Student: The target is a DUF669 domain-containing protein: MTEFNFKVSKNAKNKSFGFTPLDEGTYECLIDSPSEEATKGGTEYFQIPLTVRNDLDGVEALKETNAKFHNRKTFDFKIWKRKGTGKYDSQNFSDVLTAVGVPEGTEINSQEQLINFLTGKPVKVFIKKTTDTYKGEEREVNQIAPWNLERTNYPDVQHVSKNKKEKSVDPYAGNKEIEIDNDELPF

The starting minibinder is: NEYERRYYRHKLRILLEFYEYFLEELEELLENGEYDKAIINFLSFVIFVIYLFTYDDDYAYEKRQ

Predicted structure:
Amino acid sequence: MTEFNFKVSKNAKNKSFGFTPLDEGTYECLIDSPSEEATKGGTEYFQIPLTVRNDLDGVEALKETNAKFHNRKTFDFKIWKRKGTGKYDSQNFSDVLTAVGVPEGTEINSQEQLINFLTGKPVKVFIKKTTDTYKGEEREVNQIAPWNLERTNYPDVQHVSKNKKEKSVDPYAGNKEIEIDNDELPF
Amino acid sequence: NEYERRYYRHKLRILLEFYEYFLEELEELLENGEYDKAIINFLSFVIFVIYLFTYDDDYAYEKRQ
Repeated sequence: MTEFNFKVSKNAKNKSFGFTPLDEGTYECLIDSPSEEATKGGTEYFQIPLTVRNDLDGVEALKETNAKFHNRKTFDFKIWKRKGTGKYDSQNFSDVLTAVGVPEGTEINSQEQLINFLTGKPVKVFIKKTTDTYKGEEREVNQIAPWNLERTNYPDVQHVSKNKKEKSVDPYAGNKEIEIDNDELPF
Repeated sequence: NEYERRYYRHKLRILLEFYEYFLEELEELLENGEYDKAIINFLSFVIFVIYLFTYDDDYAYEKRQ
């Protein structure tokens, strides 16, 4: 009887701490549930979380990205309101919608509609790694912009979520109550 | 105020998601006997948490111009 034994490389696991920046490169990701958030100072933005897919580890072109960093989640992709108008540039959302395959000419009439179009969708993402200097300290960070997103090369998603609770739909996601923060503040 | 409460609620949600990843990575490292990496993983998580709550997000907004 022939026994077939493989050792998993520990070096791949050594690069997969969930709190450090991702290496710069092109990733295949899933969009987690987007949401509108605010800074402490009241500046609003749309948070679009991304998860690196775990179903593409065997793809040679992705050996330095998806294979190394599968299941990593990033909150570095934000779409900010414009400083001068206090409103979003709709082209930023159009770029993301196009990247997930929403047809040109589709009307978006609410945040709920936007979130529904994006949630769970596969997308190809170029994630940049750069240096941020904050209060005299340099730190590597990831940068993601709407034009860094493109149509996925791998539309057949076989990704297995580690925490299926992240995919549960908030029963109030389509309700104006969710958009009225005053009644839902936790404190 | 209202924006401050939304901000902390969101930051706590991020913390909880990364805490779950931290525990899973730590458990795997301990099961594999990689104790030196487990200590580094823990210290890295502590630094991440400090950064998560001390970094000024309005600085990031201002920087994008």

Tutor: All structures and outcomes here are computed rather than measured, and real binding may differ.

Student: How would lysine in place of binder Arg6, glycine in place of Ile40 and Asp57, and arginine in place of Tyr61 affect target engagement?

Tutor: Probably no change, so the starting design remains the current lead. Lys6 preserves the salt bridge to target Glu44, and Arg61 lies against target Thr43, Trp80 and Lys83 as tyrosine did. The glycines give up little contact.

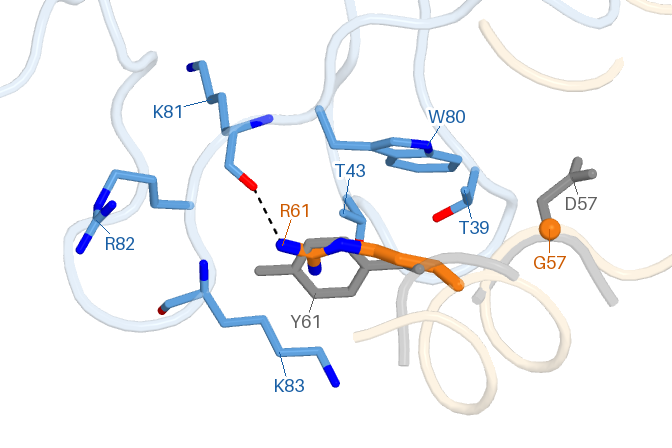
Arginine in place of Tyr61 and glycine in place of Asp57 near target Thr39 and Trp80, with old side chains gray, new ones orange and target residues blue. Dashes in these pictures mark polar contacts in a single prediction; the text counts only contacts that most of the models share.

Student: What's the verdict on glycine in place of Arg6 and phenylalanine in place of Glu24?

Tutor: Neutral, with predicted binding about unchanged, so neither is kept. Gly6 loses the salt bridge to target Glu44, suggesting that it is dispensable. Phe24, like the glutamate before it, only grazes the target.

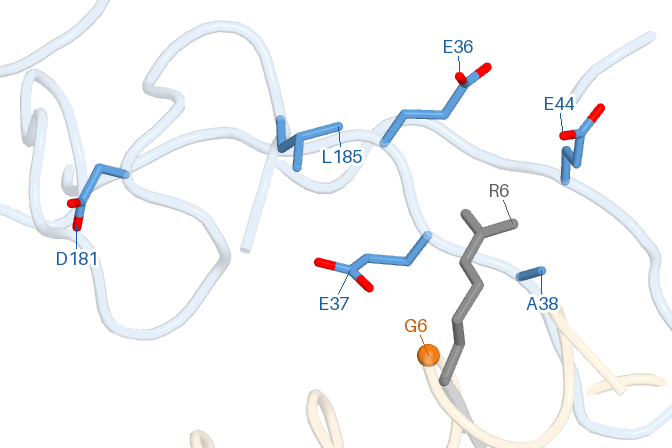
Glycine in place of Arg6, near target Glu37 and Glu44.

Student: Would asparagine in place of Tyr3, arginine in place of Phe45 and tryptophan in place of Tyr59 tighten or loosen the grip?

Tutor: Loosen it greatly, in the prediction, and the binder shifts. Arg45 abandons target Phe19, whose nonpolar ring probably suits a charge poorly. Asn3 loses target Ala38 and Glu44, and Trp59 drops a hydrogen bond to target Thr133's backbone, so blame may be shared.

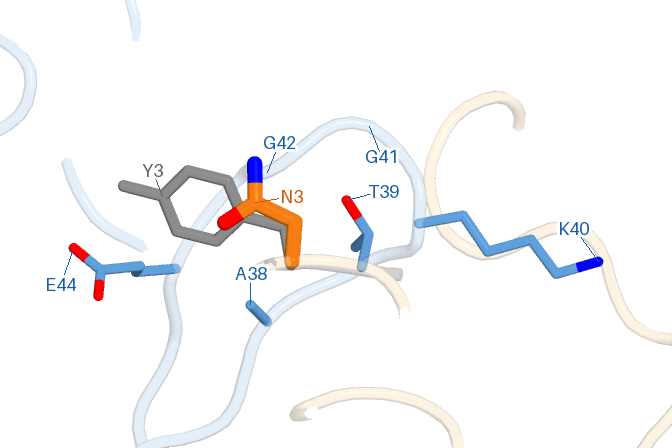
Asparagine in place of Tyr3, near target Ala38, Gly42 and Glu44.

Student: With alanine in place of Glu34, valine in place of Phe45 and arginine in place of Tyr55, does the design bind less well than the current lead?

Tutor: Yes, it is expected to. Arg55 turns a hydrogen bond with target Asp132 into a salt bridge, but binder Thr54 loses its backbone bond to target Tyr134. Val45 still reaches target Phe19, perhaps covering it less fully.

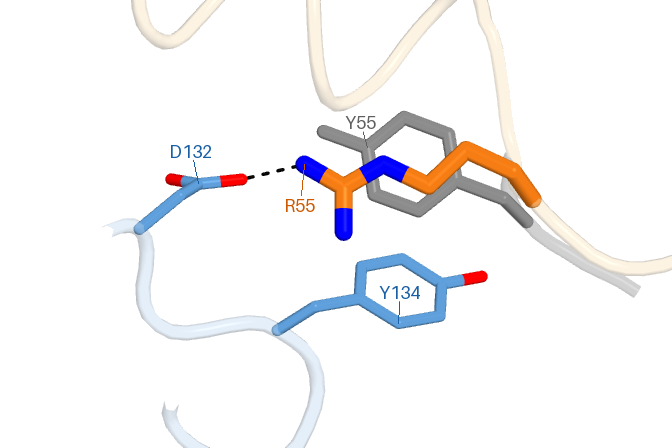
Arginine in place of Tyr55, beside target Asp132 and Tyr134.

Student: My colleague expects poorer binding with asparagine in place of Phe22, leucine in place of Ile40, isoleucine in place of Phe45 and tyrosine in place of Arg64. Do you?

Tutor: Yes, the prediction agrees. Binder positions 22 and 45 both let go of target Phe19, plausibly the main cost. Tyr64 trades contact with target Trp80 for a hydrogen bond to target Asp132.

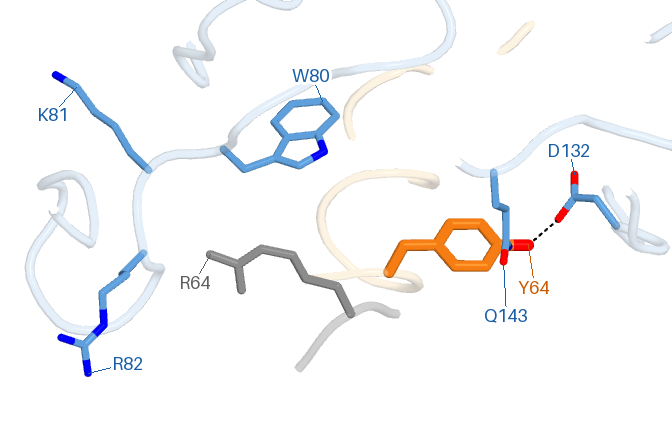
Tyrosine in place of Arg64, near target Trp80 and Asp132.

Student: Do asparagine in place of His10 and glutamate in place of Ala60 improve binding?

Tutor: Yes, predicted binding goes up, making this the current lead. Asn10 keeps histidine's hydrogen bond to target Gln47 and adds one to target Tyr45. Where alanine made no lasting contact, Glu60 pairs with the positive charge of target Lys78 and rests against target Trp80. Either swap could be responsible.

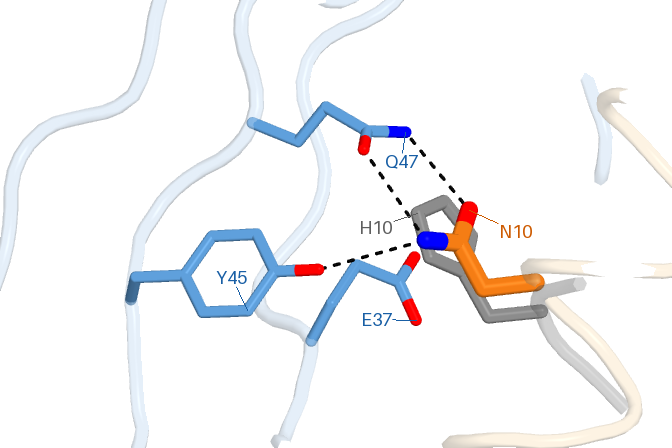
Asparagine in place of His10, beside target Glu37, Tyr45 and Gln47.

Student: Predict engagement with arginine in place of Phe18, methionine in place of Glu28, glutamine in place of Phe45 and histidine in place of Phe48.

Tutor: Probably weaker. The binder rings around target Phe19 become polar side chains, which likely suit it less. Arg18 and His48 still touch it, but Gln45 hardly does, and binder Glu25 loses target Phe17 and Gly18.

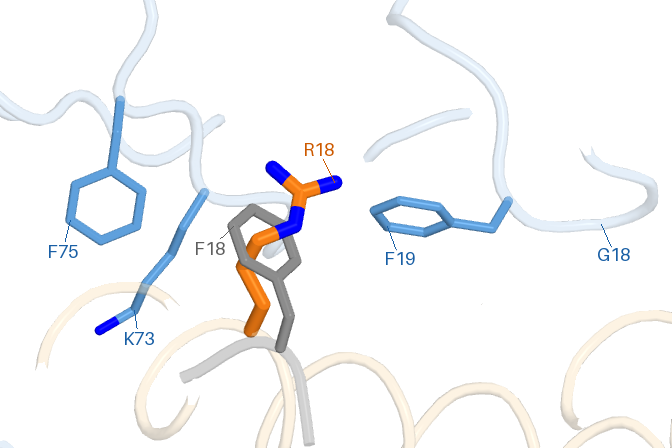
Arginine in place of Phe18, near target Phe19 and Phe75.

Student: What's the verdict on histidine in place of Asn1, serine in place of Tyr7 and glutamate in place of Gln65?

Tutor: Favourable: modelled binding improves, and this becomes the current lead. Ser7 meets target Thr39 and Lys40 as tyrosine did, His1 has no stable partner, and Glu65 largely leaves target Lys83. Binder Ile47 gains target Val8, but the contacts don't clearly explain the improvement.

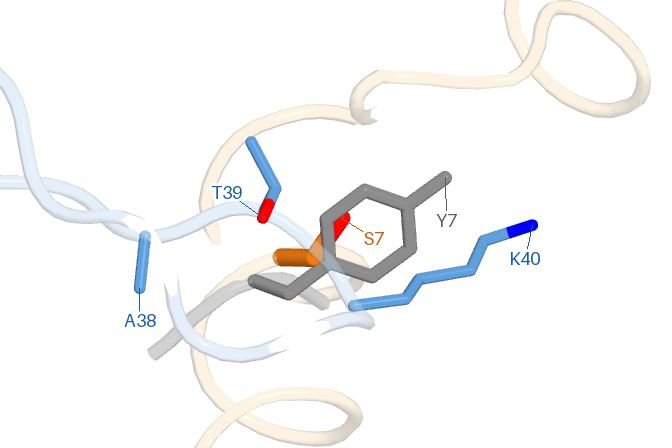
Serine in place of Tyr7, beside target Thr39 and Lys40.

Student: Would glutamine in place of Lys37, methionine in place of Tyr55, serine in place of Asp57 and tyrosine in place of Asp58 tighten or loosen the grip?

Tutor: Loosen it, as modelled, with the binder repositioned. Met55 only brushes target Tyr134, where tyrosine sat firmly. Tyr58 reaches target Trp80 and Lys83 but forfeits aspartate's hydrogen bonds to target Thr39 and Gly41. Gln37 and Ser57 make only faint contact.

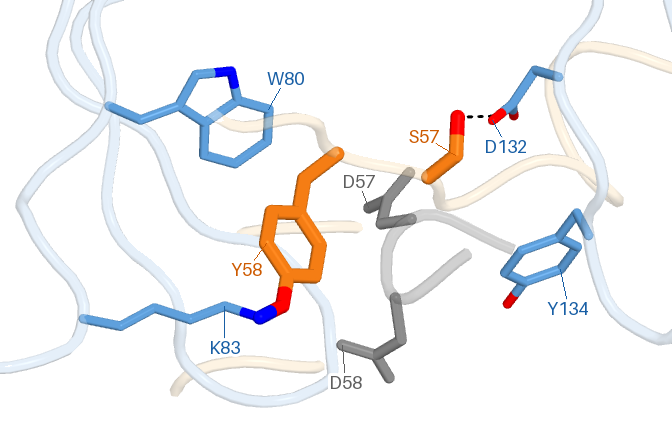
Tyrosine in place of Asp58 and serine in place of Asp57 near target Trp80 and Lys83, with the old binder overlaid on the new pose.

Student: Is binding weaker with arginine in place of Glu4, proline in place of Glu17, leucine in place of Ile47 and arginine in place of Lys63?

Tutor: Yes, it is predicted to be. Pro17 loses salt bridges to target Lys73 and Lys164 and, lacking a backbone amide hydrogen, may disturb the first helix. Leu47 loses target Val8 and Arg4 mostly leaves target Lys40, while Arg63 still pairs with target Asp132.

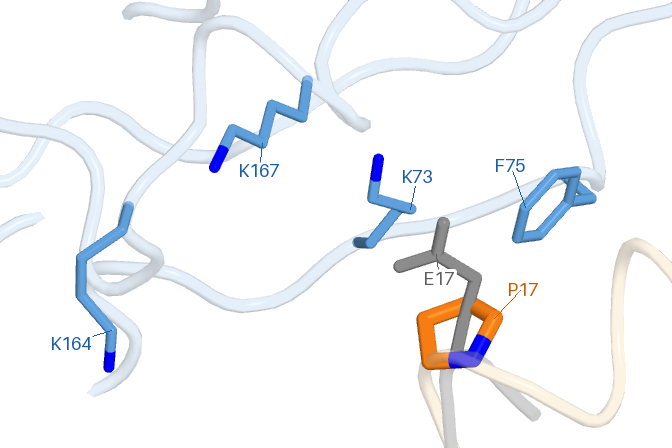
Proline in place of Glu17, near target Lys73, Phe75 and Lys164.

Student: Is my colleague right to expect poorer binding from phenylalanine in place of Tyr21, glutamate in place of Leu43 and tryptophan in place of Tyr61?

Tutor: Yes, computed binding falls. Without the hydroxyl, Phe21 loses hydrogen bonds to the target backbone at Asn71 and Lys73. Trp61 retains target Trp80 but loses Thr43 and Lys83. Glu43 adds a charge with no steady target partner.

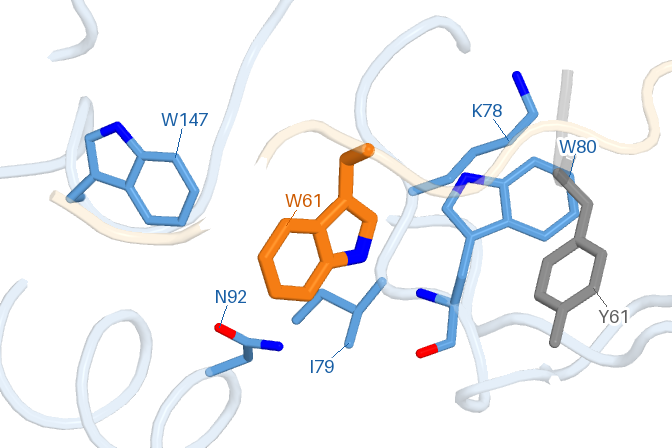
Tryptophan in place of Tyr61 near target Lys78 and Trp80, with the old binder overlaid on the new pose.

Student: Do glutamate in place of Asp56, histidine in place of Lys63 and leucine in place of Arg64 improve binding?

Tutor: No, predicted binding worsens, and the binder moves. Glu56 keeps target Tyr134 and adds target Lys40. However, His63 loses the salt bridge to target Asp132 and Leu64 leaves target Trp80, which may outweigh that gain.

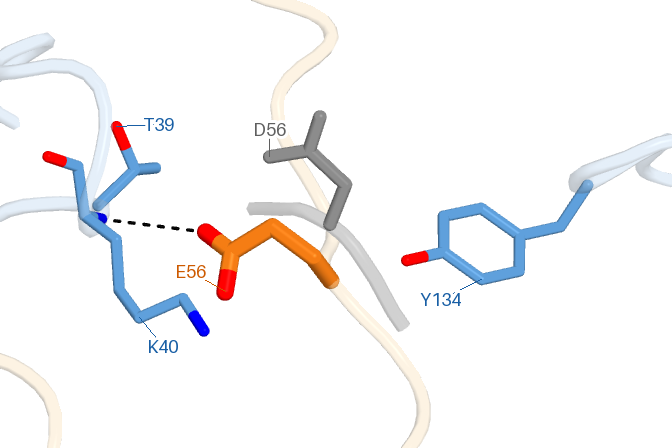
Glutamate in place of Asp56, near target Lys40 and Tyr134.

Student: Predict engagement with tyrosine in place of Phe18, valine in place of Asp56, asparagine in place of Asp58 and tryptophan in place of Tyr61.

Tutor: Probably weaker, in an altered pose. Tyr18 adds a hydrogen bond to target Lys73's backbone, but Val56 retains only its backbone bond to target Tyr134. Asn58 loses the bonds to target Thr39 and Gly41, and Trp61 slips off target Trp80.

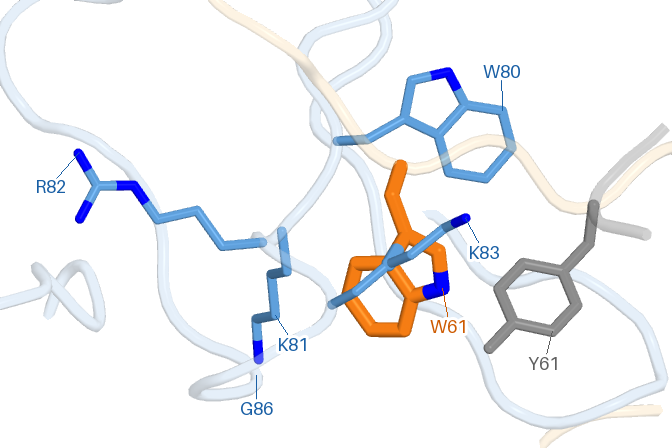
Tryptophan in place of Tyr61 near target Trp80 through Lys83, with the old binder overlaid on the new pose.

Student: What's the verdict on tyrosine in place of Arg13, leucine in place of Ile14, aspartate in place of Glu24 and alanine in place of Phe45?

Tutor: Unfavourable, with weaker binding expected. Tyr13 joins Leu14 against target Phe75 but sacrifices arginine's polar links to target Ser35 and Glu37. The shorter Asp24 loses the salt bridge to target Lys162, and Ala45 offers target Phe19 less surface.

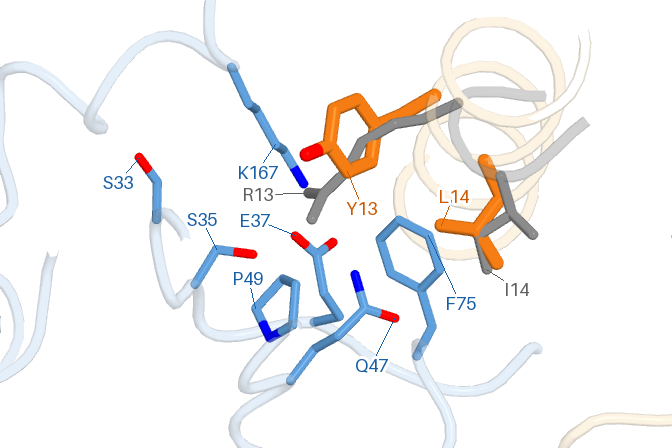
Tyrosine in place of Arg13 and leucine in place of Ile14, near target Ser35, Glu37 and Phe75.

Student: Would arginine in place of Glu24 and valine in place of Thr54 tighten or loosen the grip?

Tutor: Loosen it sharply, the prediction says, and displace the binder. Arg24 puts a positive charge beside target Lys162, ending a salt bridge, and Val54 loses the backbone hydrogen bond to target Tyr134. Phenylalanine was tolerated at 24 earlier, so charge reversal or the valine may matter more than losing glutamate.

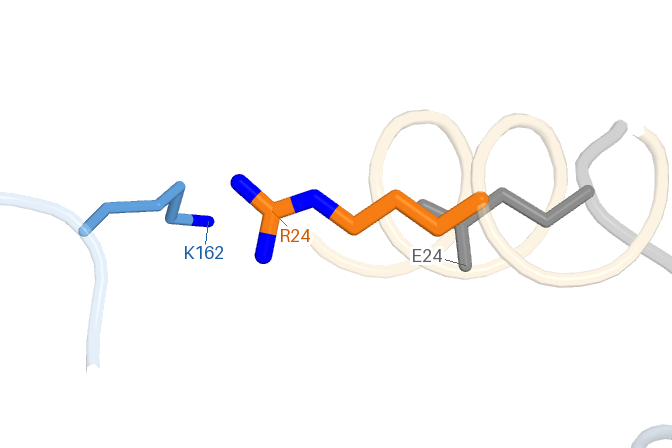
Arginine in place of Glu24, beside target Lys162.

Student: With asparagine in place of Phe18, methionine in place of Asn41, tyrosine in place of Arg64 and glutamine in place of Glu65, does the design bind less well?

Tutor: No, it is predicted to bind better and becomes the current lead. Flexible, nonpolar Met41 spans target Phe17, Gly18 and Phe19, where asparagine met only Phe17. That may offset the smaller Asn18, which keeps only target Phe19. Gln65 regains target Lys83, while Tyr64 merely skims target Trp80. No swap can be credited alone.

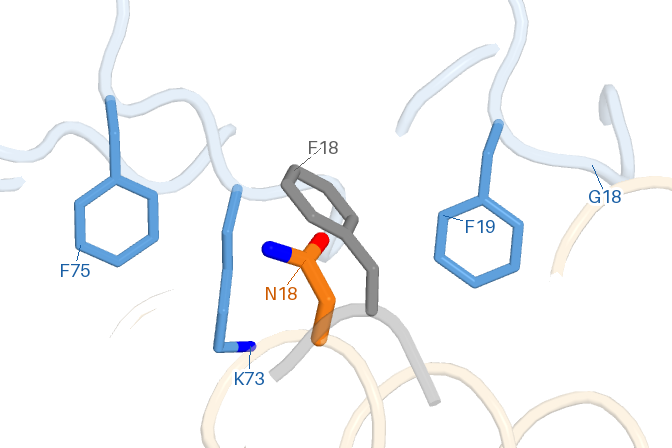
Asparagine in place of Phe18, near target Phe19 and Phe75.

Student: My colleague thinks valine in place of Lys37, tyrosine in place of Asp58 and leucine in place of Gln65 weaken binding. Is that true?

Tutor: No, modelled binding is comparable, and the current lead stays. Val37 touches target Phe17 as lysine did, and Leu65 leaves target Lys83. Tyr58 exchanges hydrogen bonds for contact with target Lys40 and Gly41, so aspartate seems replaceable here.

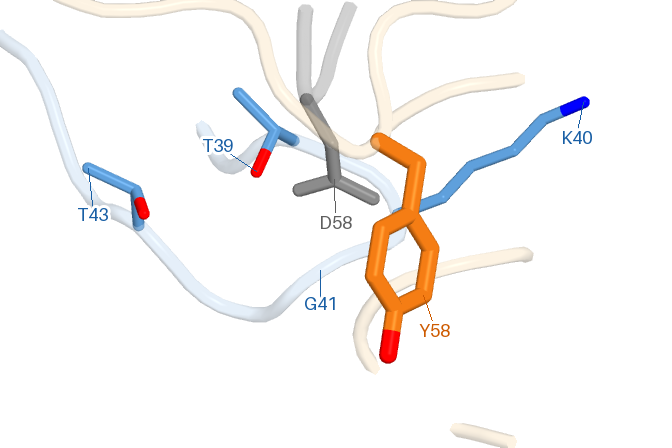
Tyrosine in place of Asp58, near target Thr39, Lys40 and Gly41.

Student: Do glutamate in place of Lys37 and phenylalanine in place of Tyr51 improve binding?

Tutor: No, predicted binding stays about the same, and neither is kept. Glu37 still meets target Phe17 despite its reversed charge. Phe51 keeps target Arg139 and adds target Tyr134, suggesting that the hydroxyl contributes little.

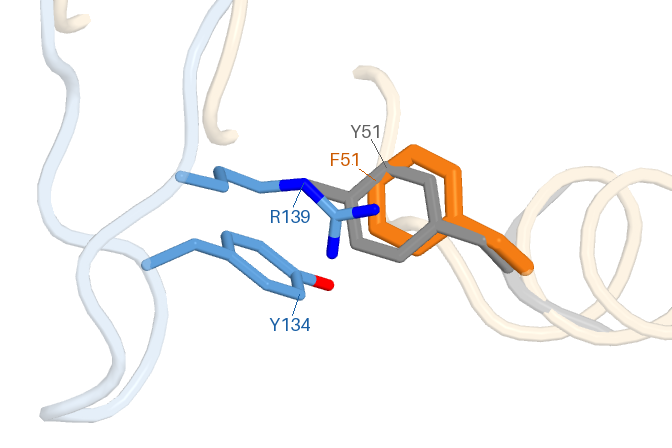
Phenylalanine in place of Tyr51, beside target Tyr134 and Arg139.

Student: Which design is best overall?

Tutor: The one carrying His1, Ser7, Asn10, Asn18, Met41, Glu60 and Tyr64, predicted to bind far better than the start: HEYERRSYRNKLRILLENYEYFLEELEELLENGEYDKAIIMFLSFVIFVIYLFTYDDDYEYEKYQ

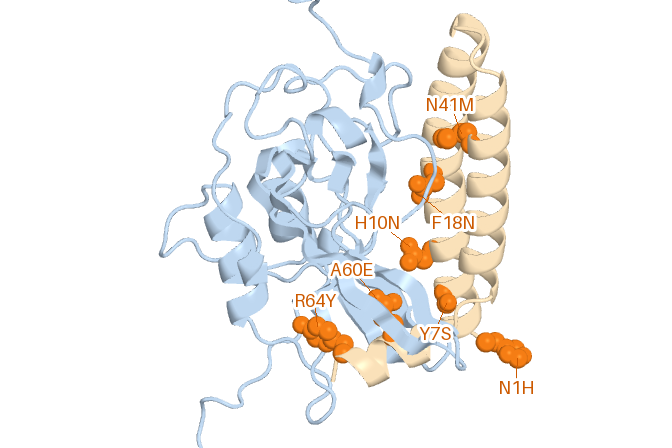
The final complex, with the target pale blue, the binder pale orange and side chains that differ from the start as orange spheres.

Student: What does this target want from a binder?

Tutor: The predictions favour nonpolar cover for target Phe17 and Phe19, from binder Phe22, Met41, Phe45 and Phe48, with Ile14 against target Phe75. Every design replacing Phe45 fares worse, though always alongside other swaps. Binder position 18 need not be aromatic.

Along the target's strands they favour matched polar partners: binder Asn10 for target Tyr45 and Gln47, Arg13 for target Ser35, Glu60 for target Lys78 and Lys63 for target Asp132. They also favour keeping binder Thr54, Tyr55 and Asp56 against target Tyr134, and Tyr61 against target Trp80.

Binder positions 6 and 37 appear tolerant. Judging from combined swaps, the things to avoid are proline in the first helix, a positive charge at 24, tryptophan at 61, and stripping several rings from around target Phe19.